# Side-chain swaps in a minibinder against a Hexamita DUF11 protein

The target is a DUF11 domain-containing protein from Hexamita inflata.

Target sequence: MMKTSKRADEGTELDLSGRNLVNLQQQFGKLVFTFRLSISDNPLLSLDGIQVLTNLTHLNVSRTLISDFAPIQLLIQMKSITAQNCQISDLQHLQNLSNLTHLYLDSNRITDSQQLLFVKNLKRLELFWIMNNPICCETNFEAVLKENCSQVKNLNKKVVKVEAKNDNIRVSKK

Starting binder sequence: MIENVQIAIERYRDKNGKRRRRFLALYDEDGEVKLEPLDLSDLGLPSDESKVTSEEVLKAFRKKEGLD

Co-folded model of the target and the binder:
């Protein structure tokens, strides 16, 4: 059966925020050309079903109940993930998203500094925020964060000075 | 059978770079959440989406499905 949702030439943005969604199930089979998706502000427990969105580059899942990123681990075109105020505790499935430039994880449940190893090799990461997580209470957290995420220019809203001594260091307001 | 109908919007740029939008029905059917692209002409609405509101689309969809 031919579906009316074939829009290969459009590259779409879809906003499903605030719609009281509990699961995604079969919602996206007709929308494979979506490259920007917001499903924020939903009681969503899992991103299962999102795997078909292979063109996704920007995802906002803030203020949902998800606990990990397993369903997006093969969405290799991802550039930006906004996941503030979720239930995230495990970052292992982000380790192969090599195009990621922006990652917002404030107000989650990340506890163990070993989780930073899954972000360490994301060489294109420019911004990484992880404030208000249990990991922030570990002894020497700021030093451990800086050591493991030395490639990141904007770390927890602080501009990190680059040792290479060039003038392309970006300075952001607090 | 069909419950909790809402209208969602996809946004895109056409071949001339003009911002366009397309309406989708978001609803529950037999305990499953569904998201279906809508054809405005099948709903008896103008095909130019700039002349149509989400409220009008919702009303037309509910009428076509026998929900009101």
């Amino acid at each position: 059966m031919m579906k009316t949702s074939k829009r290969a030439d459009e590259g779409t943005e879809l906003d499903l925020s605030g719609r009281n969604l509990v699961n995604l199930q079969q919602q996206f089979g007709k929308l494979v050309f979506t490259f920007r998706l917001s499903i924020s502000d939903n009681p969503l427990l899992s991103l299962d079903g999102i795997q078909v969105l292979t063109n996704l580059t920007h995802l906002n899942v803030s203020r949902t109940l998800i606990s990990d990123f397993a369903p997006i681990q093969l969405l290799i075109q991802m550039k930006s993930i906004t996941a503030q105020n979720c239930q995230i505790s495990d970052l292992q499935h982000l380790q192969n998203l090599s195009n990621l430039t922006h990652l917002y994880l404030d107000s989650n449940r990340i506890t163990d500094s070993q989780q930073l190893l899954f972000v360490k090799n994301l060489k294109r990461l420019e911004l990484f925020w992880i404030m208000n997580n249990p990991i922030c209470c570990e002894t020497n957290f700021e030093a451990v964060l800086k050591e493991n995420c030395s490639q990141v220019k904007n770390l927890n809203k602080k501009v990190v000075k680059v040792e290479a001594k060039n003038d392309n260091i970006r300075v952001s307001k607090k | 059978m069909i419950e909790n109908v809402q209208i969602a919007i996809e946004r895109y740029r056409d071949k001339n770079g003009k911002r366009r939008r397309r309406f989708l029905a978001l609803y529950d059917e037999d305990g499953e959440v569904k998201l279906e692209p809508l054809d405005l002409s099948d709903l008896g609405l103008p095909s130019d989406e700039s002349k149509v509101t989400s409220e009008e689309v919702l009303k037309a969809f509910r009428k076509k499905e026998g929900l009101d």

All structures and binding changes here come from computation, not measurement.

## 1. Positions 7 and 10

The swaps are I to L at position 7 and E to N at position 10. This mutant is predicted to bind worse than the parent, the best design so far.

In the parent's first strand, I7 hydrogen-bonds through its backbone to target R19, while E10 forms a salt bridge with target R7 and rests against T12 and L14. The mutant cannot be placed reliably. Losing the acid is a plausible cause, though neither swap is isolated.

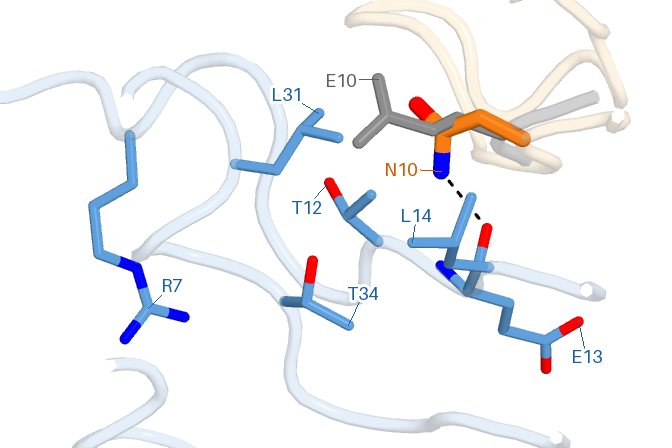
E to N at position 10 near target R7, T12 and L14, with the old side chain gray, the new one orange and target residues blue. Each close-up shows one of several predicted models, with close polar atoms joined by dashes; only those that persist from model to model count as bonds in the text.

## 2. Positions 33, 41, 47 and 49

This mutant combines V to Q at position 33, S to E at position 41, S to D at position 47 and E to D at position 49. The predicted effect on binding is positive, and it becomes the parent.

In the third strand, V33 only grazes target L21 and Q27. Q33 lies against L21, and its amide hydrogen-bonds to the target backbone at N20 and V22, which valine's side chain cannot do. Among the loop swaps, D47 gains a salt bridge with target K6, while positions 41 and 49 make no lasting contact. Either new polar link could explain the gain.

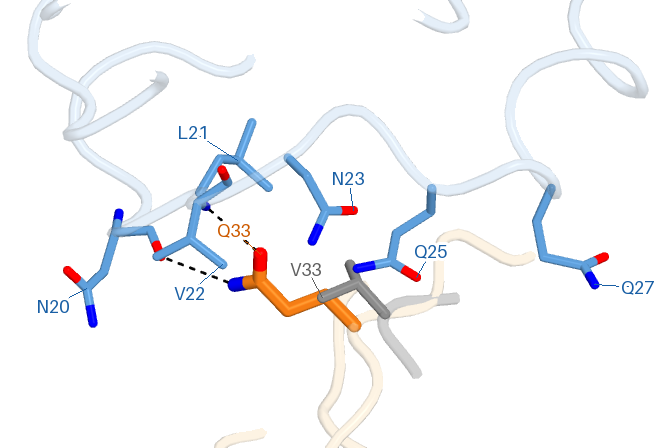
V to Q at position 33, beside target N20, L21 and V22.

## 3. Positions 10 and 39

The swaps are E to F at position 10 and D to N at position 39. The modelled interaction loses strength, so the parent stays.

F10 keeps contact with target T12 and L14 and reaches L31 and T34, but gives up this parent's hydrogen bond to T12. The binder's loop residue 39 also loses touch with target K3. Extra hydrophobic contact apparently does not repay the loss of these acids.

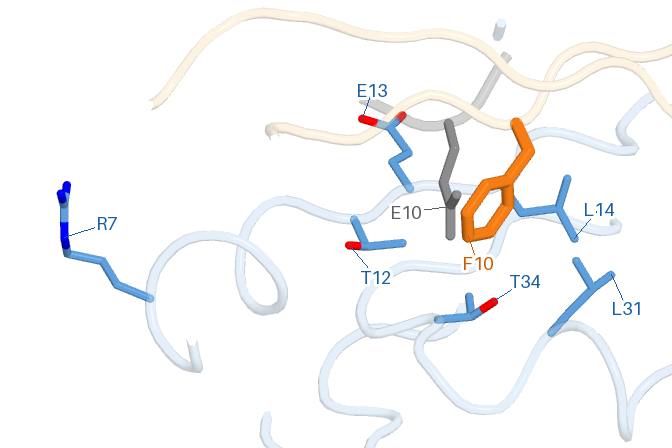
E to F at position 10, among target T12, L14, L31 and T34.

## 4. Positions 6 and 26

With Q to R at position 6 and L to D at position 26, predicted affinity falls far below the parent's.

Binder Q6, in the first strand, hydrogen-bonds to the backbone of target R19. Binder L26, in the second, lies against target R19 and L21. No dependable binding mode emerges for the mutant. Arginine could repel R19, and aspartate removes a hydrophobic contact, so either may be responsible.

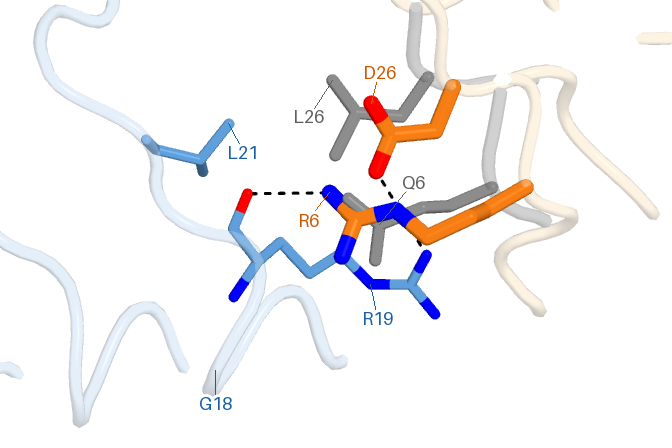
Q to R at position 6 and L to D at position 26, near target G18, R19 and L21.

## 5. Positions 10 and 33

The mutant with E to D at position 10 and Q to W at position 33 is predicted to bind about as well as the parent, which is kept.

D10 preserves the charge, the hydrogen bond to target T12 and the contact with L14. W33 trades glutamine's bonds to target N20 and V22 for bonds to N23 and Q27, and spreads over L21 and L24. Elsewhere, binder Q6 lets go of target R19, while binder Y12 and R20 approach target R7, the latter bringing like charges together. Gains and losses seem to cancel.

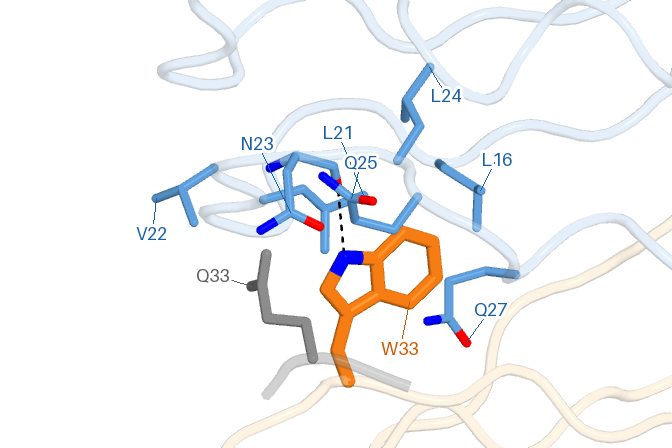
Q to W at position 33, beside target L21, N23, L24 and Q27.

## 6. Position 42

The swap is D to Q at position 42. Its computed effect on binding is neutral, and the parent stays.

The binder's loop loses a salt bridge with target K3. That pair seems dispensable, perhaps because water competes well for charges near the end of the target chain.

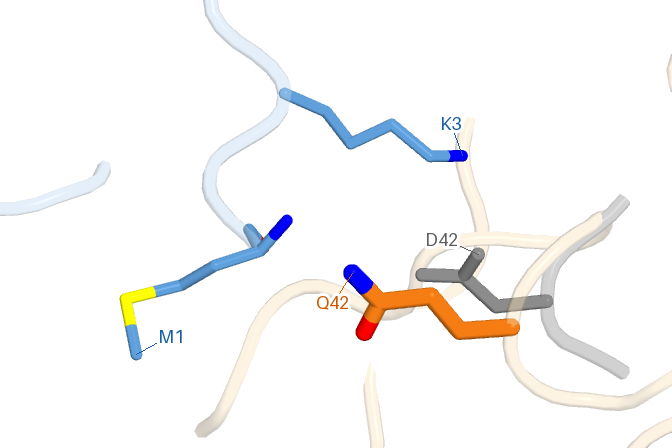
D to Q at position 42, near target M1 and K3.

## 7. Position 26

With L to D at position 26 alone, the modelled interaction is much weaker than the parent's.

Leucine's contacts with target R19 and L21 give way to an uncertain placement, so this swap suffices for a loss like that of mutant 4. An acid beside arginine may look attractive, but arginine also has a hydrocarbon stem, and the site appears to favor nonpolar contact.

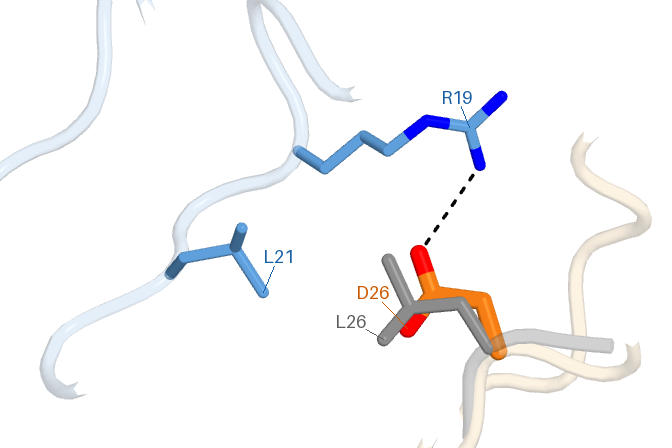
L to D at position 26, beside target R19 and L21.

## 8. Positions 8, 10, 24 and 37

The swaps are A to Y at position 8, E to R at position 10, L to A at position 24 and P to S at position 37. Predicted affinity drops steeply from the parent's.

The model finds no convincing arrangement. Tyrosine may crowd target D15, L16 and R19, which alanine only brushes, and arginine reverses the charge facing target T12 and L14. The other swaps alter binder residues near target L31. Their separate costs are unknown.

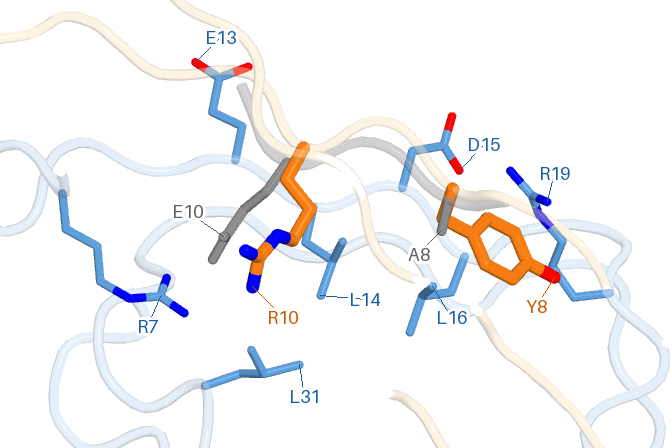
E to R at position 10 and A to Y at position 8, overlaid on the parent's pose near target R7, L14, L16 and R19.

## 9. Positions 6, 10, 24 and 33

This mutant carries Q to F at position 6, E to I at position 10, L to Y at position 24 and Q to W at position 33. It is predicted to bind far worse than the parent.

Its position on the target is unresolved. F6 and I10 cannot make the parent's side-chain hydrogen bonds to target R19 and T12, and Y24 adds bulk beside target L31. W33 is tolerated in mutant 5, which casts more suspicion on the other swaps.

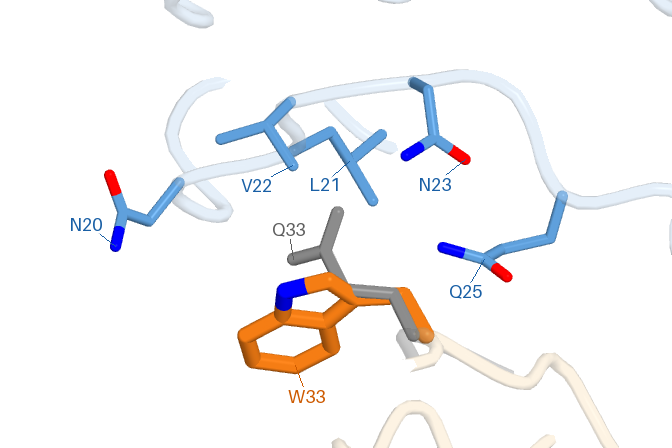
Q to W at position 33, overlaid on the parent's pose near target N20, L21, V22 and N23.

## 10. Positions 7 and 38

The swaps are I to L at position 7 and L to F at position 38. The computed effect on binding is positive, and both carry forward in the new parent.

L7 retains the backbone hydrogen bond to target R19, and loop position 38 has no persistent target contact before or after. Binder E36 gains a salt bridge with target K30, but the swapped residues' own contacts do not explain the improvement. Tolerance of L7 here points toward N10 as the problem in mutant 1.

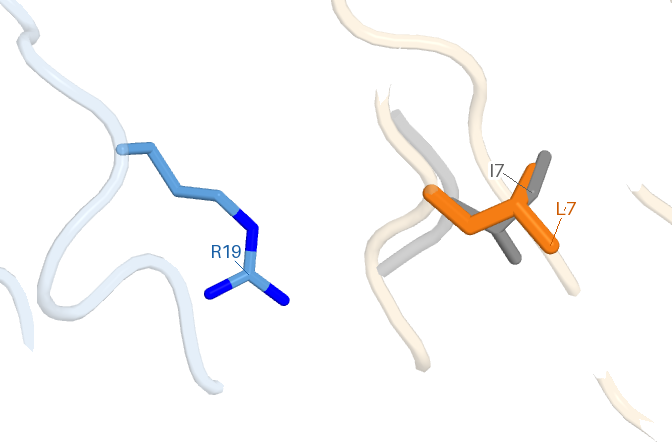
I to L at position 7, beside target R19.

## 11. Positions 14 and 15

With D to K at position 14 and K to R at position 15, the modelled interaction weakens, and the parent stays.

Binder K15, in a loop, hydrogen-bonds to the target backbone at S5 and K6. R15 instead forms a salt bridge with target D9, toward which position 14 also shifts its slight contact. The new charge pair may be worth less than the lost backbone bonds.

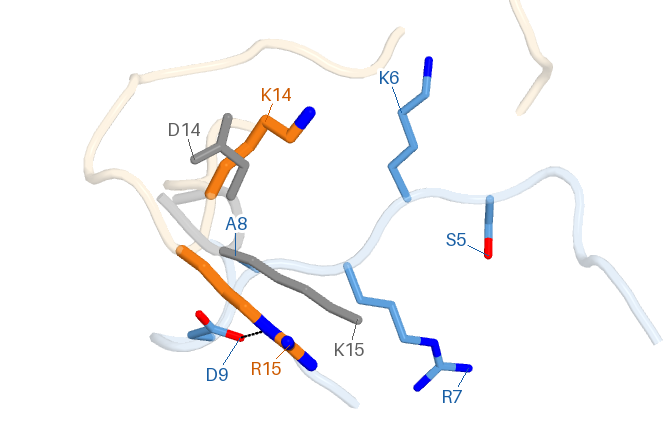
K to R at position 15 and D to K at position 14, near target S5, K6 and D9.

## 12. Positions 13, 32, 35 and 36

The swaps are R to K at position 13, E to Q at position 32, L to K at position 35 and E to Y at position 36. Predicted affinity is far lower than the parent's.

No trustworthy complex results. In the third strand, lysine puts a charge where L35 meets target L16 and L31, and tyrosine cannot keep E36's salt bridge with target K30. These seem likelier causes than the milder swaps, since binder R13 bonds to target A8 through its backbone and binder E32 makes no regular contact.

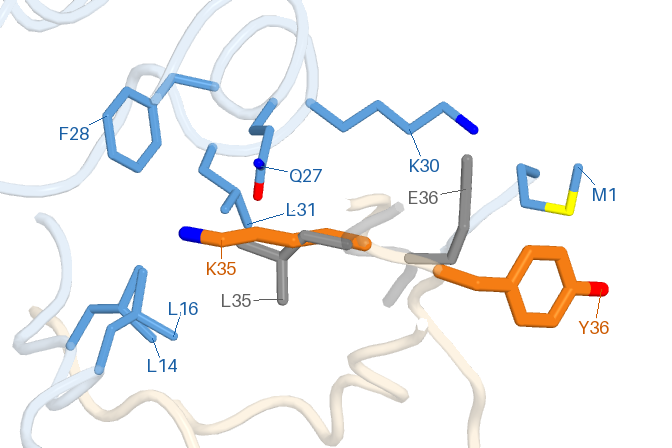
L to K at position 35 and E to Y at position 36, overlaid on the parent's pose near target L16, K30 and L31.

## 13. Positions 8, 9, 13 and 33

This mutant has A to E at position 8, I to F at position 9, R to L at position 13 and Q to M at position 33. It is predicted to bind much worse than the parent.

E8 gains a salt bridge with target R19, but the binder shifts, and its Q6 and L7 lose their hydrogen bonds to that residue. L13 loses the backbone pairing with target A8, while F9 remains marginal. M33 touches target L21 and Q27 without glutamine's bonds to N20 and V22. Again, a new salt bridge seems a poor trade for backbone bonds.

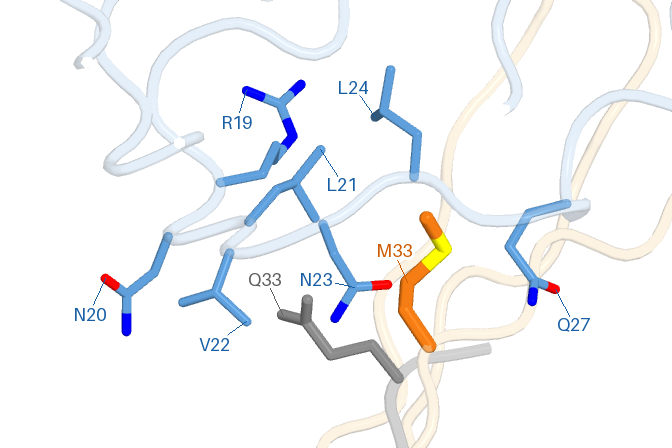
Q to M at position 33, near target N20, L21, V22 and Q27.

## 14. Positions 6, 12, 33 and 37

The swaps are Q to F at position 6, Y to F at position 12, Q to W at position 33 and P to R at position 37. The predicted effect on binding is strongly negative.

F6 touches target R19 without hydrogen-bonding to it, and F12 moves from target R7 and T12 to target E10. R37 loses proline's contact with target K30, possibly through charge repulsion. As the binder shifts, its E10, L24 and E36 also lose interactions. W33 makes the same contacts as in mutant 5, suggesting that the damage arises elsewhere.

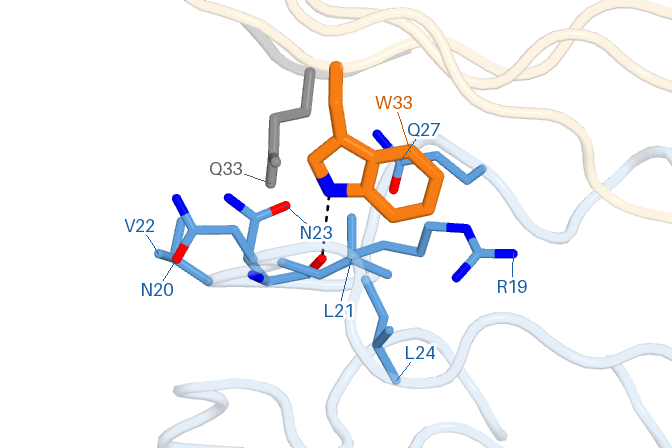
Q to W at position 33, near target L21, N23, L24 and Q27.

## 15. Positions 6, 10, 38 and 47

This mutant combines Q to Y at position 6, E to V at position 10, F to I at position 38 and D to W at position 47. The modelled interaction loses a great deal of strength against the parent.

Y6 and V10 lose the hydrogen bonds to target R19 and T12, although V10 touches target L14 and F33. W47 gives up the salt bridge with target K6, and position 38 stays out of contact. The binder settles differently, gaining contacts at target D9 and N23 while its L24 and P37 leave target L31 and K30. The lost polar anchors may explain the move.

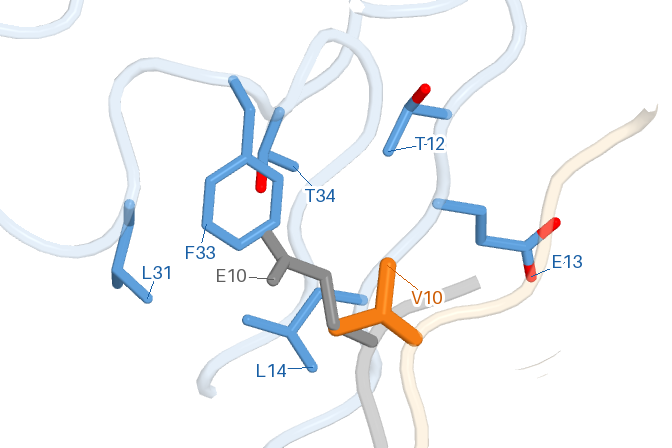
E to V at position 10, near target T12, L14 and F33.

## 16. Position 26

With L to I at position 26, predicted affinity rises, and the mutant becomes the parent.

I26 keeps contact with target R19 but not L21. Binder Q33 adds a hydrogen bond to the backbone of target N23, and binder L35 leaves target L16 for L24 and a backbone bond to K30. Binder L24's contact with target L31 and binder E36's salt bridge disappear. Isoleucine stays hydrophobic but branches nearer the backbone, which may seat the neighboring strand better.

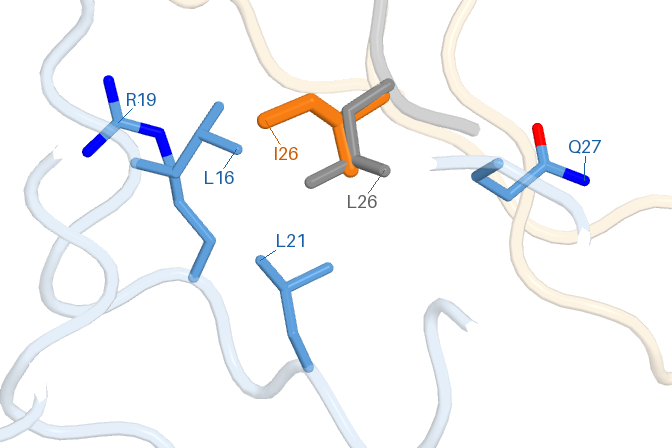
L to I at position 26, near target L16, R19 and L21.

## 17. Positions 6 and 33

The mutant with Q to Y at position 6 and Q to V at position 33 is predicted to bind far worse than the parent.

Y6 and V33 still touch target R19 and L21, respectively, but the hydrogen bonds to the target backbone at R19, N20, V22 and N23 are gone. Binder P37 also leaves target K30. Contact alone seems unable to replace the glutamine amides.

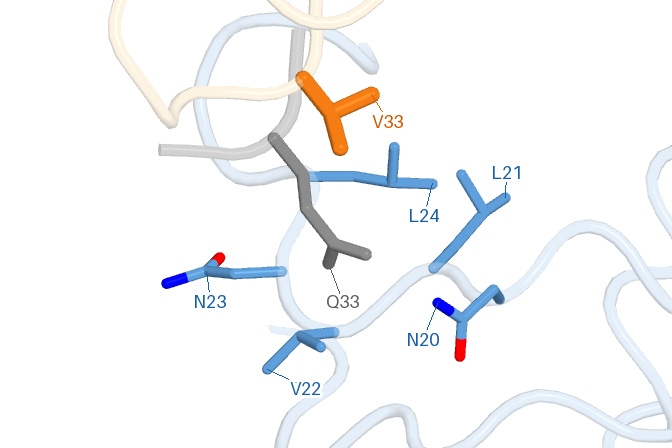
Q to V at position 33, beside target N20, L21, V22 and N23.

## What the predictions favor

The best design is mutant 16, which carries the swaps of mutants 2 and 10 plus I26. It has a confidently modelled interface and is predicted to bind far better than the start.

Final binder sequence: MIENVQLAIERYRDKNGKRRRRFLAIYDEDGEQKLEPFDLEDLGLPDDDSKVTSEEVLKAFRKKEGLD

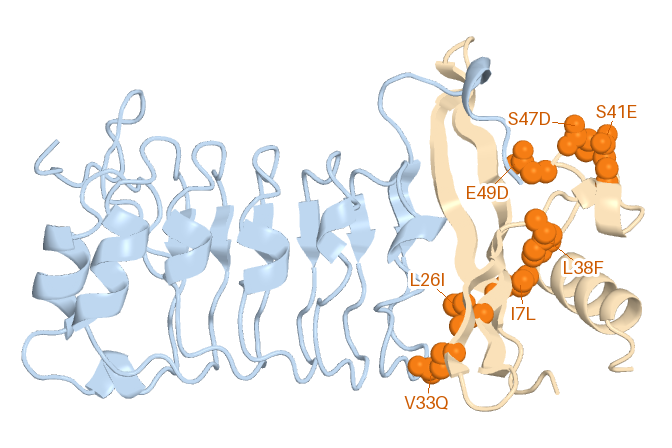
The final complex, with the target pale blue, the binder pale orange and side chains that differ from the start as orange spheres.

The predictions favor hydrogen bonds to the target's loop from R19 to N23, supplied by glutamines at binder positions 6 and 33 and the backbone of position 7. Every mutant replacing Q6 fares far worse, though always alongside other swaps. Tryptophan at position 33 is tolerated in one combination. Binder R11 adds backbone pairing with target E13.

Nonpolar contacts support these bonds: binder I26 against target R19, L35 against target L24, Q27 and L31, and P37 against target K30. Binder position 10, beside target L14, appears to prefer an acid.

The predictions argue against aspartate at position 26 and, less directly, against a charge at position 35 or several hydrophobic swaps replacing polar anchors. New salt bridges do not appear to compensate for lost hydrogen bonds to this target's backbone.